# Fitting a helical minibinder to ribosomal protein uS7c

A surface that mixes exposed aromatic rings with charged helices and a loop-like tail poses an awkward chemical problem: a binder has to cover the greasy patches without stranding the polar groups beside them. The site here was such a surface, on the eukaryotic small ribosomal subunit protein uS7c, and the binder was a four-helix protein of 94 residues. Every structure and outcome below was computed, and nothing was measured.

Target sequence: MSRRKLSKKRIFKKDPFYNNELIQIIINRIMKKGNKALARKIIYRSLKDIELVTKQDPIKIVEQAVSNVTPFVEIRSRRLGGSTTQIPVFINNERGVTLAIRWLFQASKNKAGNKYSIIKRLSSEIVNASNGMGEAIKKRDEMHRMAEANKTIVKYNVL

Starting binder: MRPLTDEELQRVARILRRAIDDGWDALSPSDKAAVERFAEYYIEKHGPEARGLFRHLVSRLRALKDPNTPEWEKERTRESLKYAIMALFIGAVE

The two are predicted to dock like this:
């Protein structure tokens, strides 16, 4: 007999194939308007491609990629005295991971004219990000540079 | 609670800069208490959701001294923590 009953757990805390929480978060985040089946197809096929290319555990590659892309700050616009000012905000890990997943997926979609499938583009972007390279990493670095440009708001030397 | 003075804020800034170099656990109990007072002020100002931010900050400061963390990851974390700390001070004085 099973030692665990299903009745009180949220079924979707972990993905059904790899039993991994991060993979389920990725699937949920890239899903468009309830089309979870398409999101799963894209993700699981990308994971298979990652395994074939790297000869490594694709879950570790994805975890490393998301960790590398996850920012600690984001820029939020605020109106001050009739002008728009960009203010850096320290963000929690959940928000940071959400941004990282968004940037990884956007980078895979932004290759207009690219002859590779979305699956191959996403797998390549994830592998690059796991090595600290790629368009999602550039986006994270851009966010940090914009935060640096606003350091004059703080009169204390924290850097 | 009353706002922190400029002197109190400057002290916390120096403590957090040192924690980037030496890690959270190297801080004295007095220095940790100063950071915790800053965290309480920030949480009172911005709401209880901010409590998770300080747990995240401490976790990342500890990771800098974890022997299982690669050096390239530690360096990326140091860079990110500088921006996170700057953002915390902007939110504290805003």
């Amino acid at each position: 007999m099973s030692r665990r009953k299903l009745s009180k757990k949220r079924i979707f805390k972990k993905d059904p194939f790899y039993n991994n929480e991060l993979i389920q978060i990725i699937i949920n985040r890239i899903m468009k308007k309830g089309n979870k089946a398409l999101a799963r197809k894209i993700i699981y096929r990308s994971l298979k491609d990652i395994e074939l290319v790297t000869k490594q555990d694709p879950i570790k590659i994805v975890e490393q990629a998301v960790s590398n892309v996850t920012p600690f700050v984001e820029i939020r616009s605020r109106r001050l005295g009739g002008s728009t000012t960009q203010i850096p905000v320290f963000i929690n890990n959940e928000r940071g991971v959400t941004l990282a997943i968004r940037w990884l997926f956007q980078a895979s979609k932004n290759k207009a004219g690219n002859k590779y499938s979305i699956i191959k583009r996403l797998s390549s972007e994830i592998v690059n990000a796991s090595n600290g390279m790629g368009e999602a990493i550039k986006k994270r670095d851009e966010m940090h540079r914009m935060a640096e440009a606003n350091k004059t708001i703080v009169k204390y030397n924290v850097l | 609670m009353r706002p922190l003075t400029d002197e109190e804020l400057q002290r916390v800034a120096r403590i957090l800069r040192r924690a980037i170099d030496d890690g959270w656990d190297a801080l004295s109990p007095s220095d940790k208490a100063a950071v915790e007072r800053f965290a309480e002020y920030y949480i009172e100002k911005h709401g209880p959701e901010a409590r998770g931010l300080f747990r995240h900050l401490v976790s990342r400061l500890r990771a800098l001294k974890d022997p299982n963390t690669p050096e390239w990851e530690k360096e990326r974390t140091r860079e990110s923590l500088k921006y996170a700390i700057m953002a915390l001070f902007i939110g504290a004085v805003e």

In the starting model, binder helix 4 lay across target Phe72 and the strand from Pro88 to Phe90, reaching toward the target's C-terminal tail. Helix 3 also met both phenylalanines, and helix 1 met the tail. Each design was made from the reference, meaning the best design so far, and compared with it.

## 1. Histidine 46 to methionine

Changing histidine 46 to methionine in helix 2 left computed binding about level, and the edit was not kept. Neither side chain held a steady contact with the target. The binder shifted, gaining contacts with target Phe72 and Val158 while helix 3 lost some with target Phe90, perhaps an even trade.

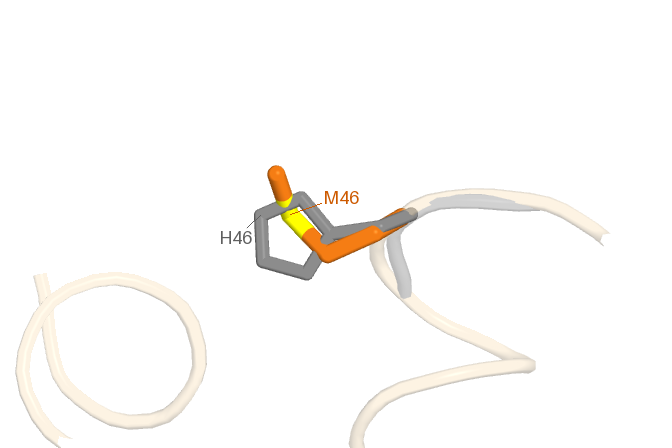
Histidine 46 to methionine, with the old binder laid onto the new pose, the old side chain gray and the new orange; target residues, blue in close-ups, are too distant to appear. In every panel, a dashed line is a polar contact in that particular model; the text follows the consensus of the predictions, so the two can differ.

## 2. Positions 6, 17 and 76

Aspartate 6 to tryptophan, arginine 17 to lysine and arginine 76 to lysine together brought a large predicted loss. In the reference, Asp6 of helix 1 hydrogen-bonded to target Tyr156, Arg17 lay against target Asn157 and Val158, and Arg76 of helix 4 sat near target Arg140. The edits removed the carboxylate and preserved the pairing of positive charges, but the variant could not be placed reliably, and no single edit could be blamed.

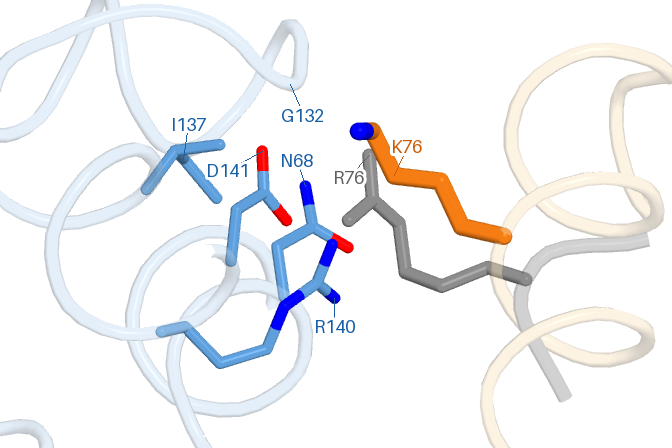
Arginine 76 to lysine, with target Asn68, Ile137, Arg140 and Asp141.

## 3. Positions 17, 84 and 88

With arginine 17 to histidine, alanine 84 to leucine and leucine 88 to glutamate, the modelled interface deteriorated sharply, leaving no trustworthy pose. On helix 4, Ala84 had touched target Phe72 and Phe90, and Leu88 had shared the latter ring. Crowding these rings or setting a charge beside them was plausibly costly, though the edit at 17 may also have disturbed the contact with the tail.

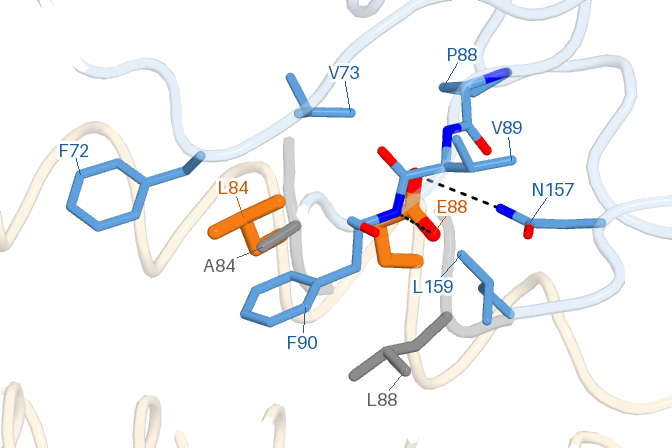
Alanine 84 to leucine and leucine 88 to glutamate, with target Phe72, Pro88 and Phe90.

## 4. Positions 76 and 93

Arginine 76 to phenylalanine and valine 93 to methionine, both in helix 4, made no real difference to the prediction. Phe76 rested against target Arg140 in place of a like charge, and Met93 reached target Val154 and Tyr156, where valine had only grazed the tyrosine. These attractive-looking contacts did not explain the flat result, and neither edit was kept.

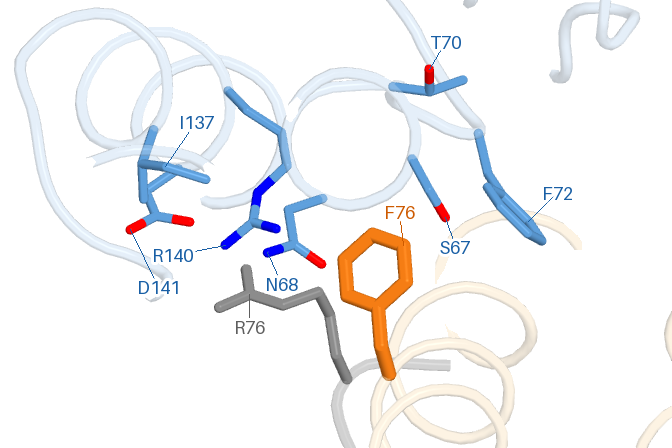
Arginine 76 to phenylalanine, with target Asn68, Phe72, Ile137 and Arg140.

## 5. Positions 9, 57 and 93

The design combining leucine 9 to glutamine, leucine 57 to isoleucine and valine 93 to histidine came out far behind in the prediction. Binder Leu9 and, marginally, Val93 had touched target Tyr156, while Leu57 of helix 3 had met target Phe90. Polar neighbours may have suited the tyrosine ring poorly, but with three edits and an uncertain placement, that remained a guess.

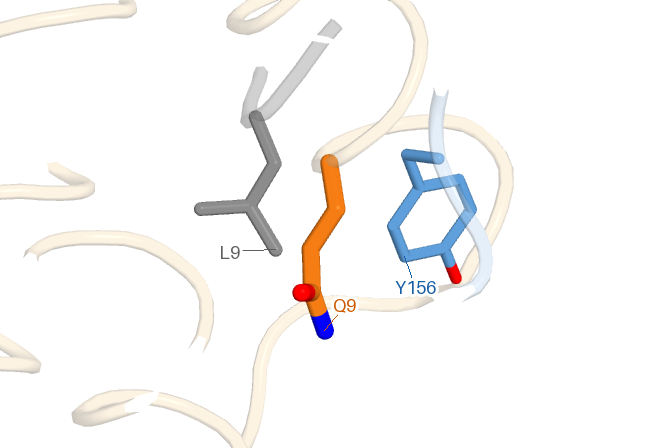
Leucine 9 to glutamine, with target Tyr156.

## 6. Leucine 53 to phenylalanine

On its own, leucine 53 to phenylalanine was expected to hurt. From helix 3, the leucine had spanned target Phe90, Ile91 and Asn92, whereas the ring reached only Phe90. Contacts along helix 4 were reshuffled too, suggesting that the larger, stiffer side chain fitted less well and altered the seating.

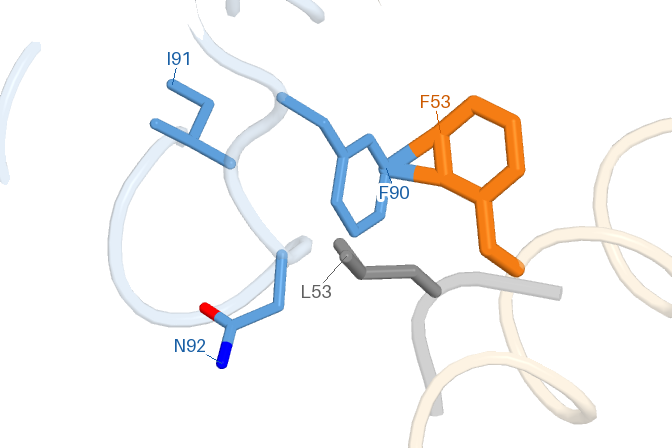
Leucine 53 to phenylalanine, with target Phe90, Ile91 and Asn92.

## 7. Positions 13, 53 and 93

After alanine 13 to arginine, leucine 53 to alanine and valine 93 to alanine, computed binding went down. Ala53 retained target Phe90 and Asn92 but lost Ile91. Binder positions 13 and 93 gave up their faint contacts with the tail, and Leu9 and Gln10 came away from target Tyr156. Thinner packing in either region could have been responsible.

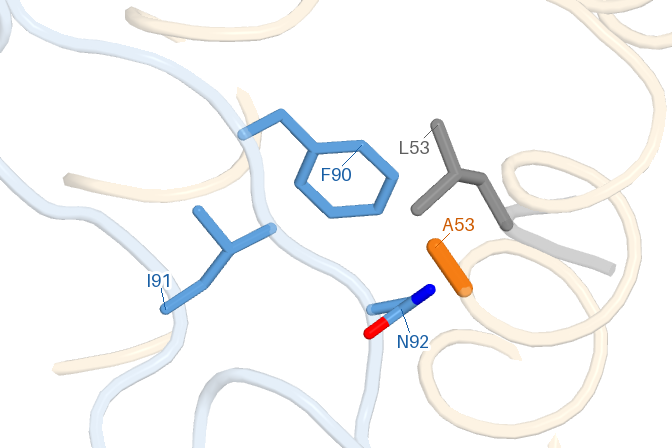
Leucine 53 to alanine, with target Phe90, Ile91 and Asn92.

## 8. Tyrosine 83 to phenylalanine

Tyrosine 83 to phenylalanine was neutral in the prediction and was not adopted. This helix 4 ring still lay against target Val73, His144 and Glu148, and now touched target Phe72 as well. In this pose the hydroxyl apparently contributed little.

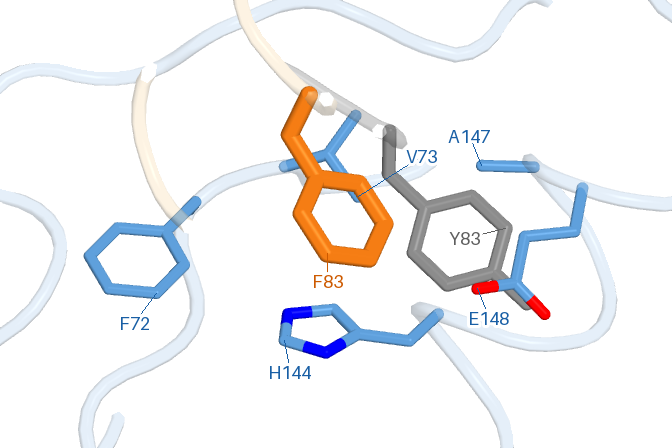
Tyrosine 83 to phenylalanine, with target Phe72, Val73, His144 and Glu148.

## 9. Positions 12, 13 and 86

Valine 12 to isoleucine, alanine 13 to lysine and methionine 86 to tyrosine were together expected to hurt badly. Binder Val12 had made no steady contact and Ala13 had only brushed the tail, but Met86 had sat among target Pro88, Ala147, Lys151 and Val158. That central position made it a suspect, although no dependable structure emerged and the edits were not separated.

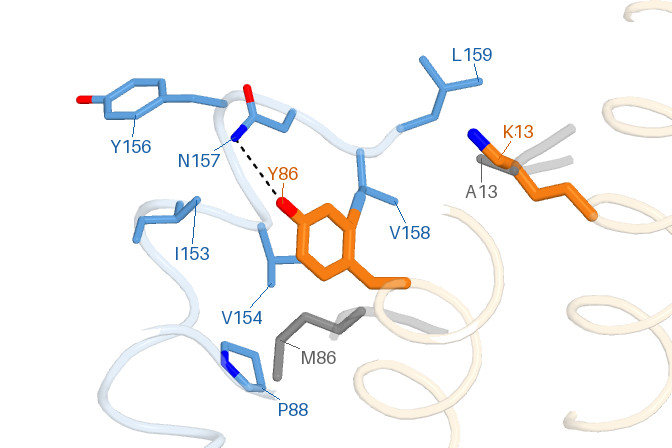
Methionine 86 to tyrosine and alanine 13 to lysine, with target Pro88, Tyr156, Asn157 and Val158.

## 10. Phenylalanine 89 to histidine

The single edit phenylalanine 89 to histidine caused a large predicted loss, and the binder no longer found a convincing seat. From helix 4, Phe89 had covered target Val158. A valine side chain offers a smaller, polar imidazole no hydrogen-bond partner, so this position probably depended on hydrophobic contact.

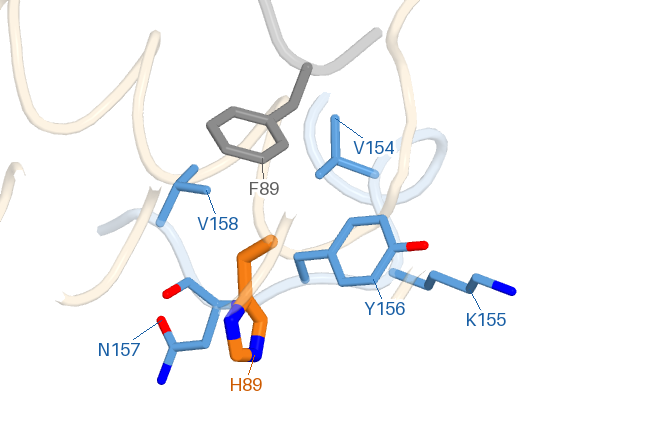
Phenylalanine 89 to histidine, with the variant laid onto the earlier pose beside target Tyr156, Asn157 and Val158.

## 11. Alanine 87 to glycine

With alanine 87 to glycine, the modelled interface improved, and this design replaced the start as the reference. The helix 4 alanine had pressed against target Pro88, Val89 and Phe90; glycine made no steady contact. The binder moved, bringing Ala13 to target Val158, Arg17 to target Leu159 and Arg76 to target Phe72, while Leu53 and His56 left target Phe90.

The local contacts alone did not explain the gain. Glycine usually costs helix stability, but removing the methyl group may have let the whole binder settle more favorably.

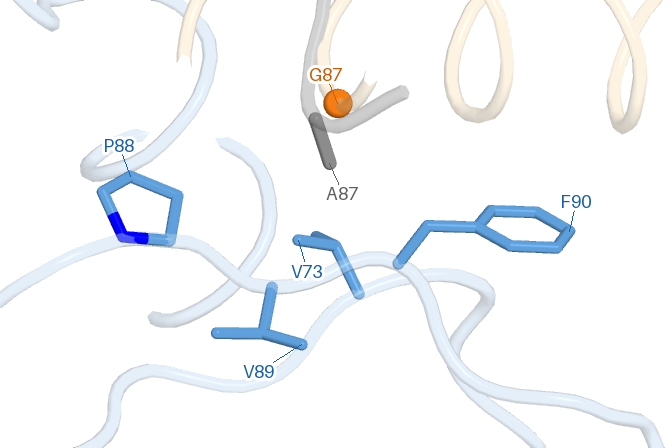
Alanine 87 to glycine, with target Val73, Pro88, Val89 and Phe90.

## 12. Positions 10, 42 and 76

When glutamine 10 to asparagine, tyrosine 42 to phenylalanine and arginine 76 to phenylalanine were added, computed binding went up, and all three joined Gly87 in the reference. Asn10 kept the contact with target Tyr156, and Phe42 brought helix 2 onto target Phe90. Where Arg76 had touched target Phe72, Phe76 nestled among target Asn68, Gly132, Ile137 and Arg140.

The pose shifted again, placing binder His46 and Leu53 on target Phe90 and drawing part of helix 4 off target Phe72. The new aromatic packing plausibly helped, but no edit was isolated, and Phe76 had been part of a neutral pair in design 4.

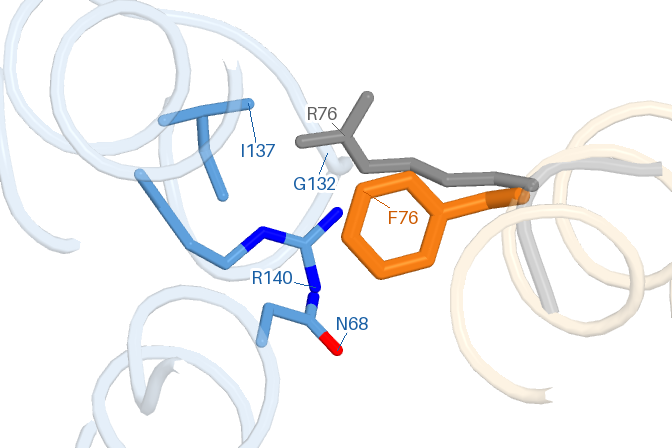
Arginine 76 to phenylalanine, with the old binder laid onto the new pose near target Asn68, Gly132, Ile137 and Arg140.

## 13. Positions 49 and 73

Glutamate 49 to aspartate and glutamate 73 to glutamine left the modelled interface essentially unchanged, so the reference stood. Position 49 in helix 3 had no steady partner either way, and position 73 in helix 4 still only skimmed target Gln64, as one might expect of peripheral residues.

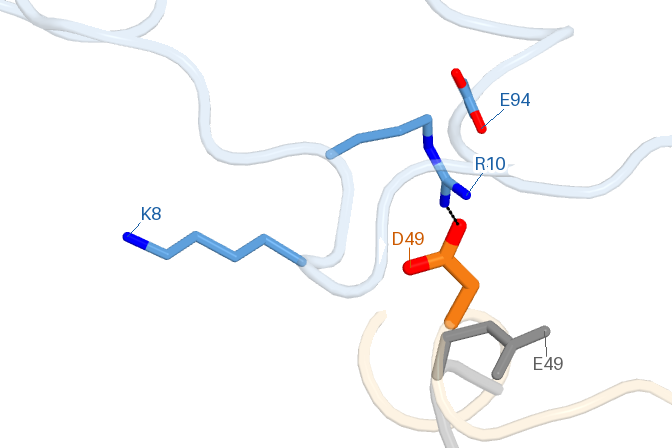
Glutamate 49 to aspartate, with target Lys8, Arg10 and Glu94.

## 14. Positions 46 and 84

Pairing histidine 46 to asparagine with alanine 84 to valine sent computed binding steeply down. Asn46 lost target Phe90, and position 84 switched from target Phe72 to Phe90. In the shifted pose, binder Phe42, Trp72 and Phe76 each lost a contact too. As in design 3, extra bulk at 84 may have displaced the binder, though neither design tested it alone.

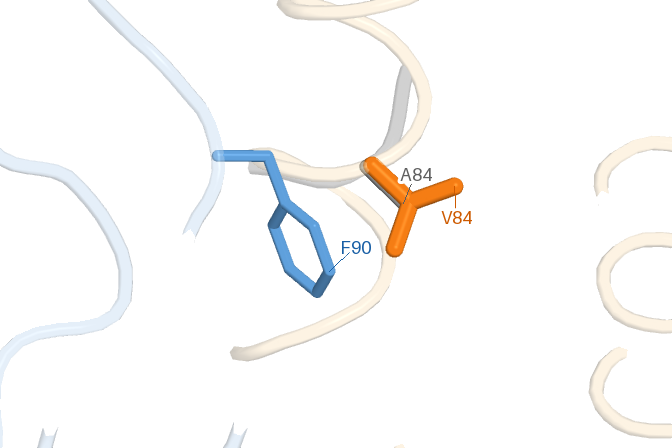
Alanine 84 to valine, with the old binder laid onto the new pose beside target Phe90.

## 15. Positions 56 and 86

Histidine 56 to tryptophan with methionine 86 to phenylalanine came out ahead in the prediction, and both were carried forward. On helix 3, His56 had scarcely reached target Ser67, whereas Trp56 lay on target Phe72, joined by binder Leu53. Phe86 kept the methionine's contacts with target Val73, Ala147, Glu148 and Lys151, and exchanged Val158 for Pro88 and Leu159. Either ring, or both, may have buried more nonpolar surface. Given this result, ring size alone seemed an unlikely explanation for design 9.

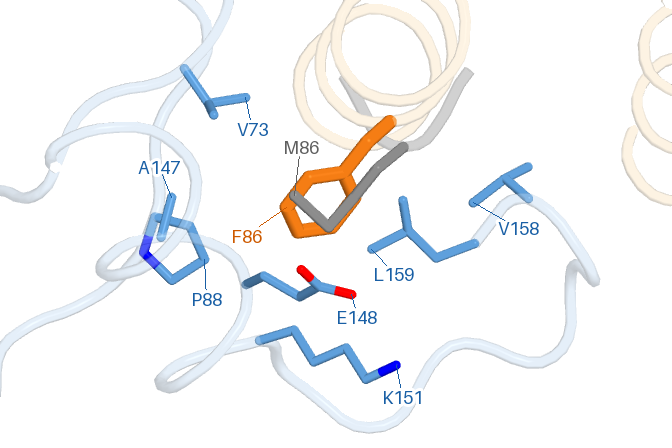
Methionine 86 to phenylalanine, with target Val73, Pro88, Ala147, Lys151 and Leu159.

## 16. Phenylalanine 76 to tyrosine

Phenylalanine 76 to tyrosine gave a predicted loss. The ring kept its neighbours and even added hydrogen bonds to target Arg140 and the backbone of target Asn68. Elsewhere, binder Phe86 gained target Val154, and Asn10 lost target Tyr156. The contacts offered no clear explanation; perhaps the new bonds did not repay the cost of stripping water from the hydroxyl.

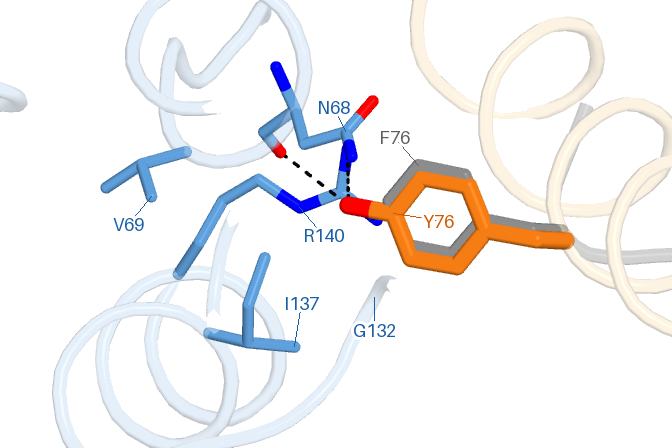
Phenylalanine 76 to tyrosine, with target Asn68, Gly132, Ile137 and Arg140.

## 17. Positions 86 and 89

With phenylalanine 86 to lysine and phenylalanine 89 to aspartate, the modelled interface deteriorated severely. Phe86 had occupied the patch around target Pro88 and Ala147, and Phe89 had covered target Tyr156 and Val158. Neither charged replacement held a steady contact, and the binder took a different pose, probably because these largely nonpolar patches could not compensate for burying a charge.

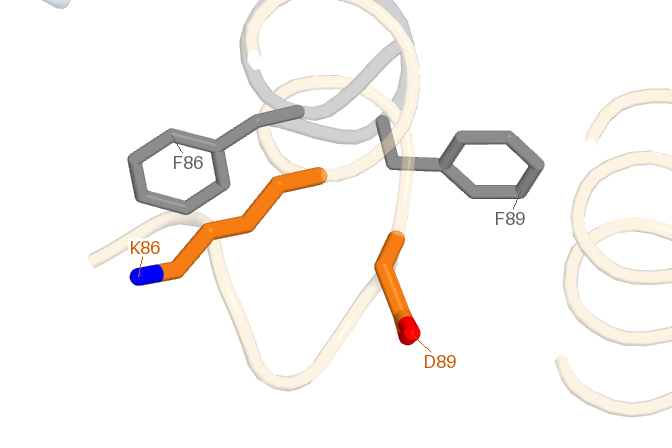
Phenylalanine 86 to lysine and phenylalanine 89 to aspartate, with the old binder laid onto the new pose and no target residue near enough to draw.

## The resulting binder and what the target favored

Design 15 was the best overall, far ahead of the start in the prediction and with a confidently modelled interface. It carried Gly87 from design 11; Asn10, Phe42 and Phe76 from design 12; and its own Trp56 and Phe86.

Final binder: MRPLTDEELNRVARILRRAIDDGWDALSPSDKAAVERFAEYFIEKHGPEARGLFRWLVSRLRALKDPNTPEWEKEFTRESLKYAIFGLFIGAVE

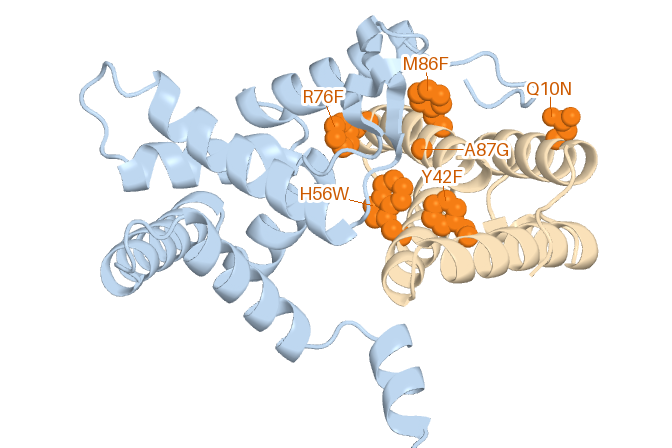
The whole final complex, with the target pale blue, the binder pale orange and the side chains that differ from the start as orange spheres.

The predictions favored an aromatic face on binder helix 4: Phe76 beside target Ile137 and Arg140, tyrosine or phenylalanine at 83 against target His144 and Glu148, Phe86 among target Val73, Pro88 and Ala147, and Phe89 on target Tyr156 and Val158. Between these rings they favored small residues, glycine at 87 and, less certainly, alanine at 84. Binder Phe42, His46, Leu53 and Trp56 covered the target's Phe90 and Phe72. Helix 1 held the tail, with Leu9 against target Tyr156, Asp6 forming a salt bridge to target Lys155 and a hydrogen bond to Tyr156, and Arg17 bonding to the backbone of target Asn157.

Single edits argued against histidine at 89, tyrosine at 76 and phenylalanine at 53. Combined edits cautioned against charges at 86, 88 and 89, bulk at 84, and weakening the contacts with the tail. Overall, the predictions favored closely fitted nonpolar side chains at the centre, with enough room between them for the helix to settle, and polar bonds toward the edges.